Researcher: The starting design is a 78-residue minibinder against a DHHA1 domain-containing protein from Desulfomarina profundi.

Target: MEVEQNRCAIVKGDIHLGVAGIVASKLVEHYKVPAVVLGVKEKNDSNQNKTILSGSLRSVDGIDVVSILEKCSHCLIKFGGHDMAAGISLYAKDFNDFKKMFIKELNRSWLLKSHNKVDVTNKIKCTVEELYSGTTLKYLKFLEPFGPGNERPVFIDQNATIHHCRKVGADGVHLQVAIRGKFGNFKGIGFGFGNLLPLLQKNPYGTIIYSPTINRYRGTKSWQIRIIDIIC

Starting design: MTSKEIIIISKILIQALKNFSAGKRTLDVAEMHMDKVAKQAGEIREKYKDEIADLKDELLALYIERKAEYDEMVRRNQ

Predicted structure:
């Protein structure tokens, strides 16, 4: 087990694939590092280059394993999952190349985590103006309907100007804002952010995490930004 | 389209595939979503392959993964 050298736990062996996820979770719990647990899915006794490994990954807060796997994809038959949990398969002959690349990209992720940065690995970098201009929003709309099993993509605008802020809703708990664009403003609503009003009046700059929505009022449709988070 | 728009659109499609879970949807809705994403991803990969470079392989890999999950769901419901 190579935990202390690489800030991760990588286990390959005679492991039943049905429990690989549980084993990975226990390794994360015990060592507080991401864990990769692989077992043999398809053994080829006549040609071990065709032996297929399959297994599970579990991560720690702040380390997006799917983003790391994206950079390792040339070593993999397939991969998929979420930022905290993933599955992979690969040929056994490619394991050492995968391990080397995975550790390399994981070390980069550890360095980024230590800088107190906003985590951008599971969000699409896109200013509000970029999303709402041109054809970009058309492609997003074509993916509707969103819901369970088709969650709406989330965007991050790291250089937003957040002005015309006012408290709305019961007890002023929510925040209505305008996000400045080159040719106009984009209306937004942040549920539960009313307390940020004084801060934004003094310093209207920050990072927003957001999704576009359609506001329907008196038969009129207009685009509105759902603000998920504001980082000042 | 600009190169910047093409990249953003490709990332939207990649994230849509990452967010997809066939097991949380009815069969008809899951099929419709896979068809929509396949059409859009194919269009982007064919027309703008030079502009999206590294993202084109990611799009294909994620599509294959989600298609396999969808096919497994179809098999279980037969």
């Amino acid at each position: 087990m190579e935990v202390e050298q690489n800030r991760c736990a990588i286990v390959k062996g005679d492991i039943h694939l049905g429990v690989a996820g549980i084993v990975a979770s226990k390794l994360v719990e015990h060592y507080k590092v991401p864990a990769v647990v692989l077992g043999v899915k398809e053994k080829n006794d006549s040609n071990q280059n065709k032996t297929i490994l399959s297994g599970s990954l579990r991560s720690v807060d702040g380390i997006d394993v799917v983003s790391i796997l994206e950079k390792c994809s040339h070593c993999l038959i397939k991969f998929g999952g979420h930022d905290m949990a993933a599955g992979i398969s690969l040929y056994a002959k490619d394991f050492n190349d995968f391990k080397k690349m995975f550790i390399k990209e994981l070390n980069r992720s550890w360095l980024l985590k230590s800088h107190n940065k906003v985590d951008v690995t599971n969000k699409i970098k896109c200013t509000v103006e970029e999303l709402y201009s041109g054809t970009t929003l058309k492609y997003l709309k074509f993916l509707e309907p969103f819901g369970p099993g088709n969650e709406r993509p989330v965007f991050i605008d790291q250089n937003a100007t957040i002005h015309h802020c006012r408290k709305v809703g019961a007890d002023g708990v929510h925040l209505q804002v305008a996000i400045r664009g080159k040719f106009g403003n984009f209306k937004g609503i942040g549920f539960g952010f009313g307390n940020l009003l004084p801060l934004l009046q003094k310093n209207p700059y920050g990072t927003i995490i957001y999704s576009p929505t359609i506001n329907r009022y008196r038969g009129t449709k207009s685009w509105q930004i759902r603000i998920i988070d504001i980082i000042c | 389209m600009t190169s910047k728009e093409i990249i953003i659109i490709s990332k939207i499609l990649i994230q849509a595939l990452k967010n997809f879970s066939a097991g949380k949807r009815t069969l008809d809705v899951a099929e419709m979503h896979m068809d929509k994403v396949a059409k859009q991803a194919g269009e982007i990969r064919e027309k703008y392959k030079d502009e999206i470079a590294d993202l084109k392989d990611e799009l294909l890999a994620l599509y294959i993964e989600r298609k396999a999950e969808y096919d497994e769901m179809v098999r279980r419901n037969q």

How does it sit?

Modeller: All structures and changes in binding here are computed, not measured. On the binder's first helix, I8, I9 and I12 meet a largely hydrophobic target surface that includes I124, C126, T136, Y139, L140 and F155. The second helix lies against the target's Y139 and F142, and polar binder residues reach the target loop around G149, N150 and E151. Each round is compared with the template, the best design so far.

Researcher: Round 1 is N19E. The binder's N19, on the first helix, rests against the target's E151 and hydrogen-bonds to its backbone. What happens?

Modeller: The mutation is computed to be strongly unfavorable, and the binder has no reliable placement. A likely reason is that it brings a negative charge beside the target's E151 while removing an amide that can donate a hydrogen bond.

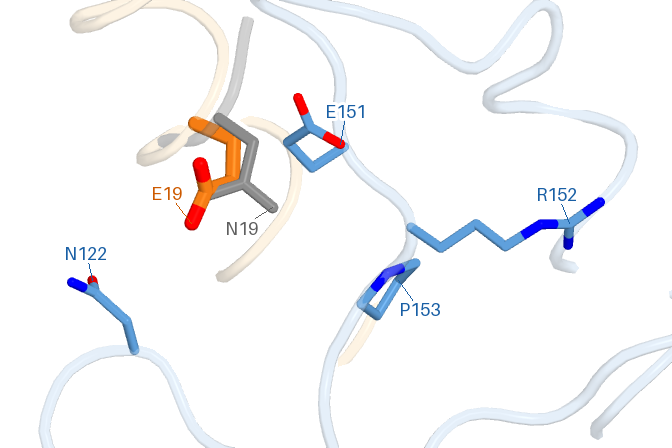
N19E near the target's N122, E151, R152 and P153, with the old side chain gray, the new one orange and target residues blue. In every panel, a dashed line is a polar contact in that particular model; the text goes by what most predictions agree on, which may be fewer bonds.

Researcher: Round 2 is Q15N, shortening a first-helix side chain that lies against the target's P153.

Modeller: This is computed to be favorable and becomes the template. N15 only grazes the target's I124, E151 and P153, but the binder shifts. Its R25 gains a hydrogen bond to the backbone of target E144 and its T26 meets target L143, while its K4 and N19 loosen their contacts. The shorter side chain may let the binder settle differently.

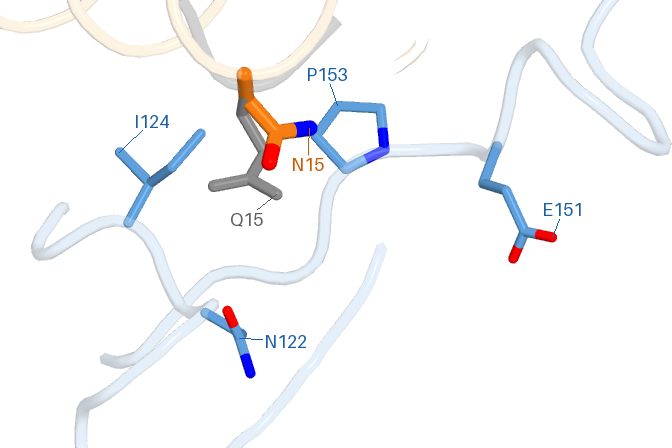
Q15N beside the target's N122, I124, E151 and P153.

Researcher: What about M32E in round 3? In the template, this second-helix methionine leans on the target's Y139 and F142.

Modeller: It is computed to be unfavorable by a wide margin. E32 finds no lasting partner, and the binder's R25 loses its new hydrogen bond. Methionine's flexible, nonpolar chain probably suits those aromatic rings, whereas a carboxylate prefers water.

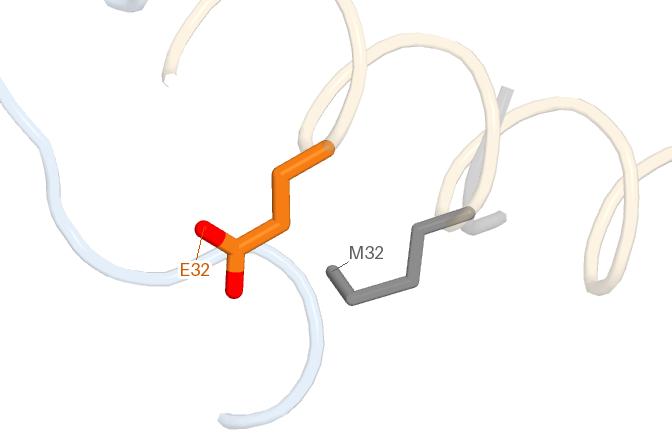
M32E, with the old binder laid onto the new pose and no target residue close enough to draw.

Researcher: Round 4, K36E, reverses a charge further along that helix, where the lysine now just brushes the target's Y139.

Modeller: The reversal is computed to be favorable, so E36 is carried forward. It brushes the same tyrosine just as lightly, and the contacts don't explain the gain.

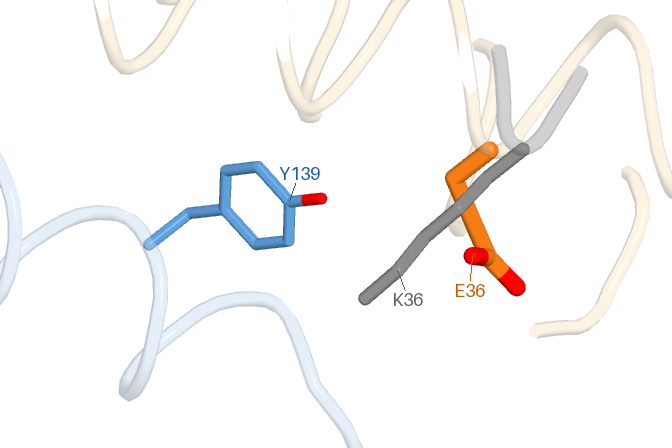
K36E near the target's Y139.

Researcher: Round 5 combines K4F/N19D on the first helix. K4 has only a faint contact with the target's E130, as does N19 with the target's G149 and E151.

Modeller: Together they are computed to be highly unfavorable, leaving no dependable pose. D19 again puts an acid near the target's E151, which would fit round 1, but the phenylalanine could also contribute.

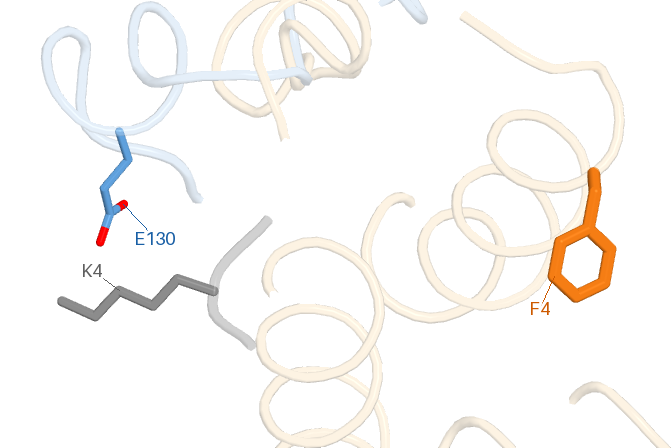
K4F near the target's E130, with the variant laid onto the earlier design's pose.

Researcher: Round 6 is E5P/R25M. The binder's E5 hydrogen-bonds to the backbone of target T135. Its R25, on the second helix, rests on target L143 and bonds to the backbone of E144.

Modeller: The pair is computed to be very unfavorable, and the binding position becomes uncertain. Proline can disturb a helix, and methionine cannot donate arginine's hydrogen bond. Either or both could be responsible.

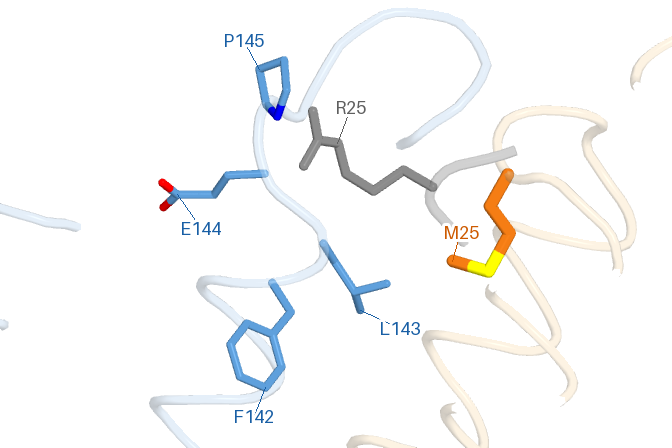
R25M near the target's F142, L143, E144 and P145, with the variant laid onto the earlier design's pose.

Researcher: In round 7, K11Y replaces a first-helix lysine that lies along the target's I124. How does it fare?

Modeller: Tyrosine is computed to be sharply unfavorable, with no trustworthy complex to inspect. Perhaps lysine's slender chain can cover the isoleucine and keep its charge in water, where a rigid ring fits poorly.

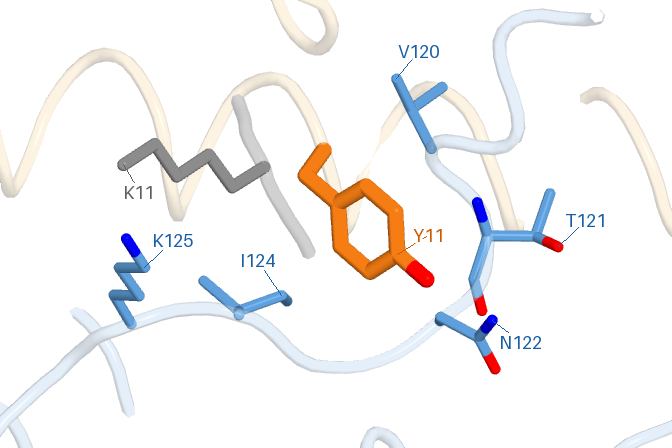
K11Y beside the target's V120, T121, N122, I124 and K125.

Researcher: Round 8 is R25K, changing the binder arginine that contacts the target's L143 and the backbone of E144.

Modeller: That is computed to be about neutral, so the template keeps arginine. K25 lies against the target's L143 and E144 and hydrogen-bonds to the backbones of both, and of P145. A long chain with a positive, hydrogen-donating tip seems to suit this site, and either residue supplies one.

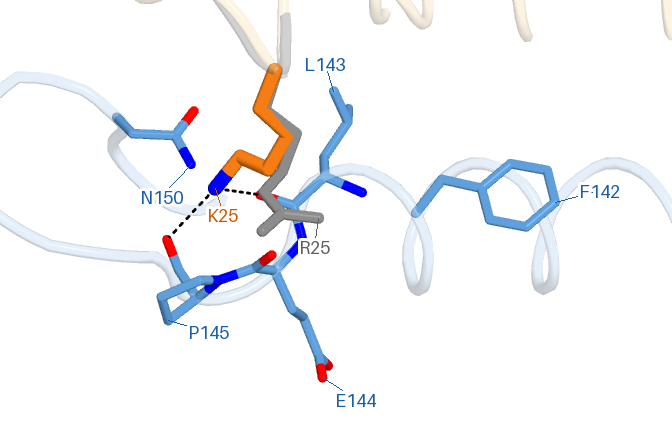
R25K among the target's F142, L143, E144, P145 and N150, with the old binder laid onto the new pose.

Researcher: Round 9 brings F20N/H33F. F20, in the binder's loop between the helices, has no consistent target contact. H33, on the second helix, now sits against the target's Y139.

Modeller: The combination is computed to be favorable, and both mutations enter the template. N20 nestles against the target's G149 and N150 and hydrogen-bonds to the backbone of E151. F33 stays on target Y139, though the binder's I12 loses contact with target I124. A small amide plausibly suits the exposed loop backbone, and phenylalanine the tyrosine ring, but the credit can't be divided.

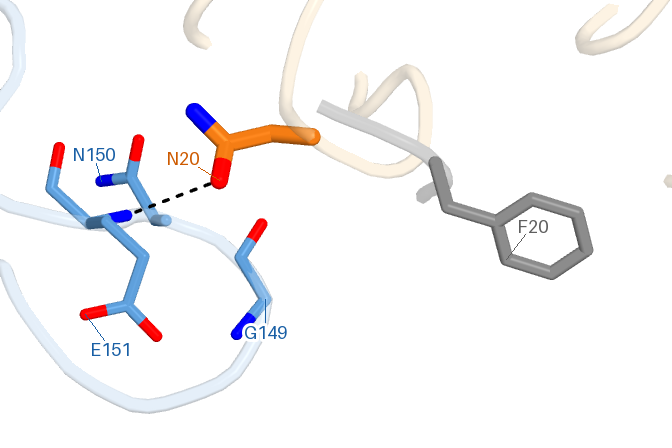
F20N beside the target's G149, N150 and E151.

Researcher: Round 10, K4G, removes the binder side chain that skims the target's E130.

Modeller: It is computed to make little difference and is not kept. G4 makes no stable contact, and the binder's I8 also slips off target E130. The lysine apparently contributes little in this pose.

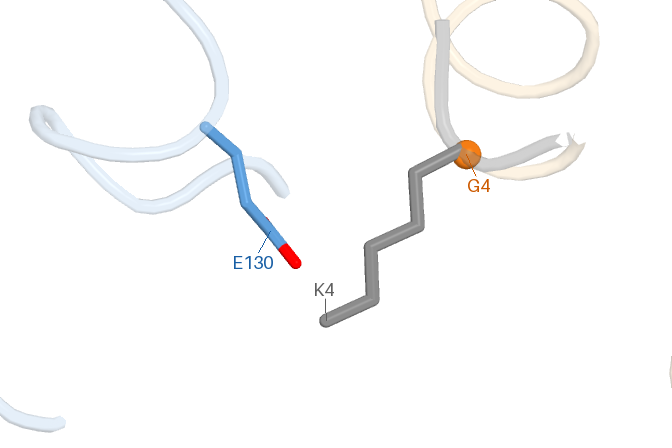
K4G near the target's E130.

Researcher: And K4R in round 11, with arginine replacing that loosely engaged lysine?

Modeller: The effect is computed to be essentially nil, and K4 stays. R4 forms a salt bridge with the target's E130 and a hydrogen bond to the backbone of K125, while the binder's M1 and E5 lose or exchange partners. Those changes may cancel, or exposed polar bonds may offer little over bonds to water.

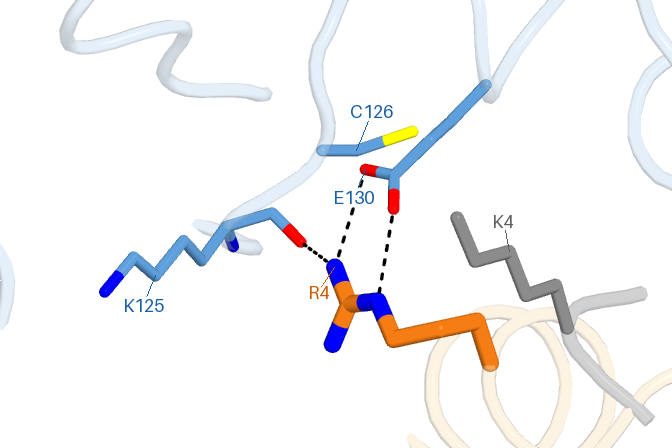
K4R beside the target's K125, C126 and E130.

Researcher: Round 12 is F33Y, adding a hydroxyl to the binder ring that rests on the target's Y139.

Modeller: This is computed to be roughly neutral, so F33 remains. Y33 keeps the same contact and gains no hydrogen bond to the target, suggesting that the ring does the work in both.

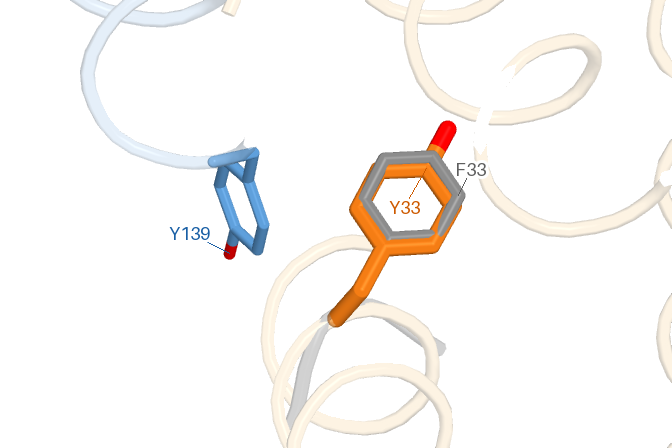
F33Y against the target's Y139.

Researcher: What does I9T do in round 13? That first-helix isoleucine fits against the target's T135, T136 and Y139.

Modeller: Threonine is computed to be unfavorable. It keeps the contact with target Y139 and hydrogen-bonds to T136, but no longer rests on T135, and the binder's M1 loses that residue too. The new bond probably fails to repay the lost nonpolar coverage.

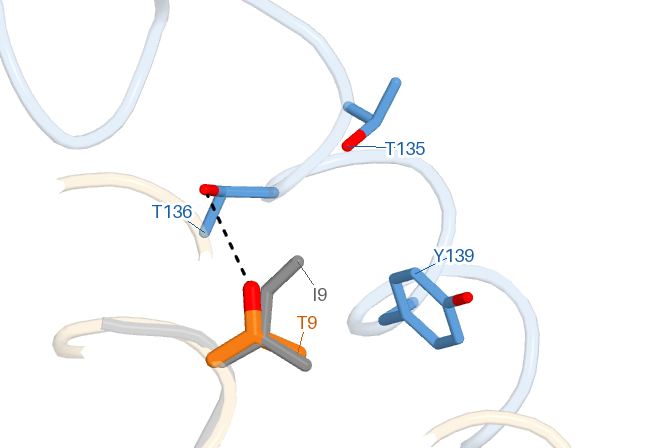
I9T among the target's T135, T136 and Y139.

Researcher: Round 14 pairs I8H/T26E. The first helix's I8 lies on the target's C126 and E130, and the second helix's T26 on the target's L143.

Modeller: Jointly they are computed to be unfavorable. Both keep those contacts, while H8 adds a hydrogen bond to the backbone of target K125 and E26 adds one to target N150. The binder's N15 loses target I124. Shielding more polar groups from water may cost more than the bonds return, though neither mutation can be singled out.

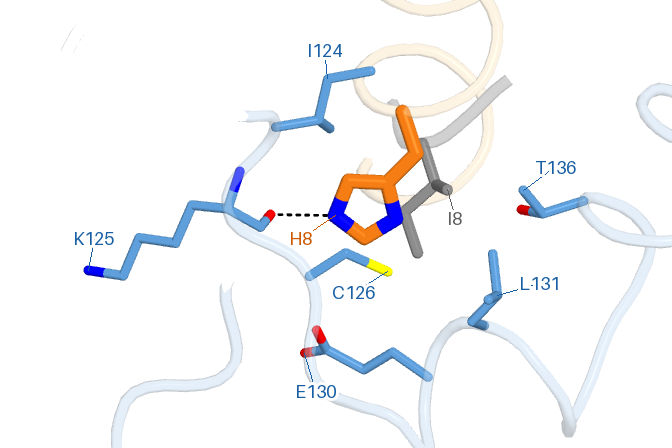
I8H among the target's I124, K125, C126, E130, L131 and T136.

Researcher: Round 15 is A38E, at a second-helix position with no regular contact with the target.

Modeller: Binding is computed to be practically unchanged, and the template keeps alanine. E38 doesn't engage the target either, so its charge presumably stays in water.

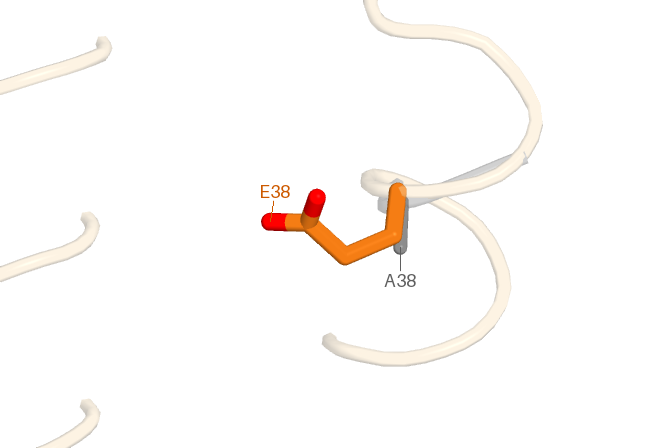
A38E, with no target residue close enough to draw.

Researcher: In round 16, L13K changes a first-helix leucine that meets the target's L143.

Modeller: The mutation is computed to be severely unfavorable, and no convincing pose emerges. It likely replaces a snug leucine-to-leucine contact with a charge that is costly to bury.

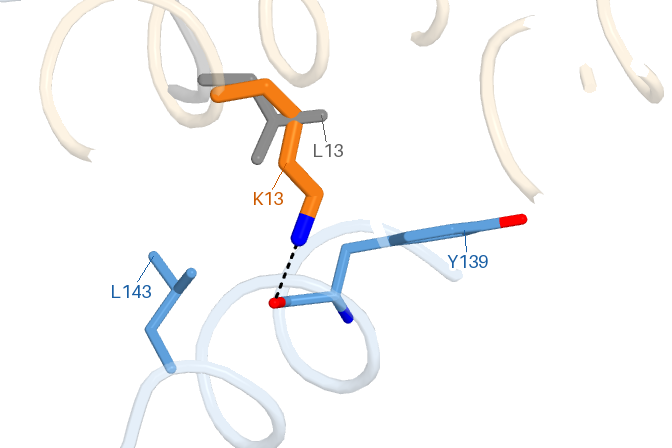
L13K near the target's Y139 and L143.

Researcher: Which design comes out best overall?

Modeller: The template from round 9, carrying Q15N/F20N/H33F/K36E. Its predicted binding is far better than the starting design's, and its interface is modelled with confidence.

Final design: MTSKEIIIISKILINALKNNSAGKRTLDVAEMFMDEVAKQAGEIREKYKDEIADLKDELLALYIERKAEYDEMVRRNQ

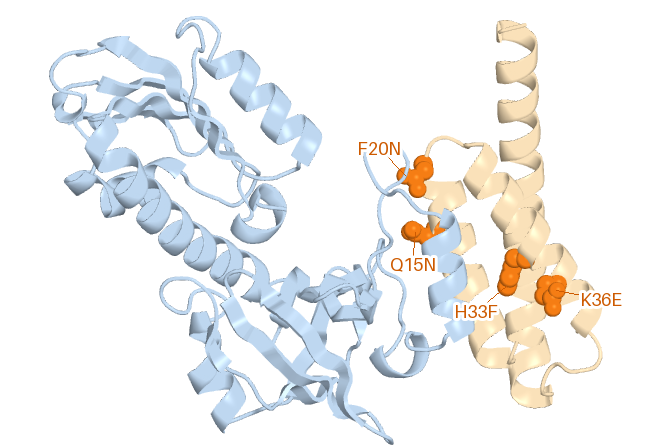
The whole final complex, with the target pale blue, the binder pale orange and the side chains that differ from the start as orange spheres.

Researcher: What does this target want from a binder?

Modeller: The predictions favor nonpolar side chains over the target's helical patch from T135 to L143. The binder's I9, L13 and M32 each fare worse when made polar or charged. Its I8, I12 and V29 extend that surface, though none is varied alone, and position 33 accepts phenylalanine or tyrosine against target Y139.

Around that core, the predictions favor lysine over tyrosine at binder position 11, the shorter amide at 15, glutamate at 36, and arginine or lysine at 25, facing the backbone of target E144. Asparagine at 20 reaches the target's G149 to E151 loop, with its benefit seen only alongside F33. Binder positions 4 and 38 allow some freedom.

They argue against an acid at binder position 19, near the target's E151, against charges in the hydrophobic core, and against giving up nonpolar contact just to add a hydrogen bond.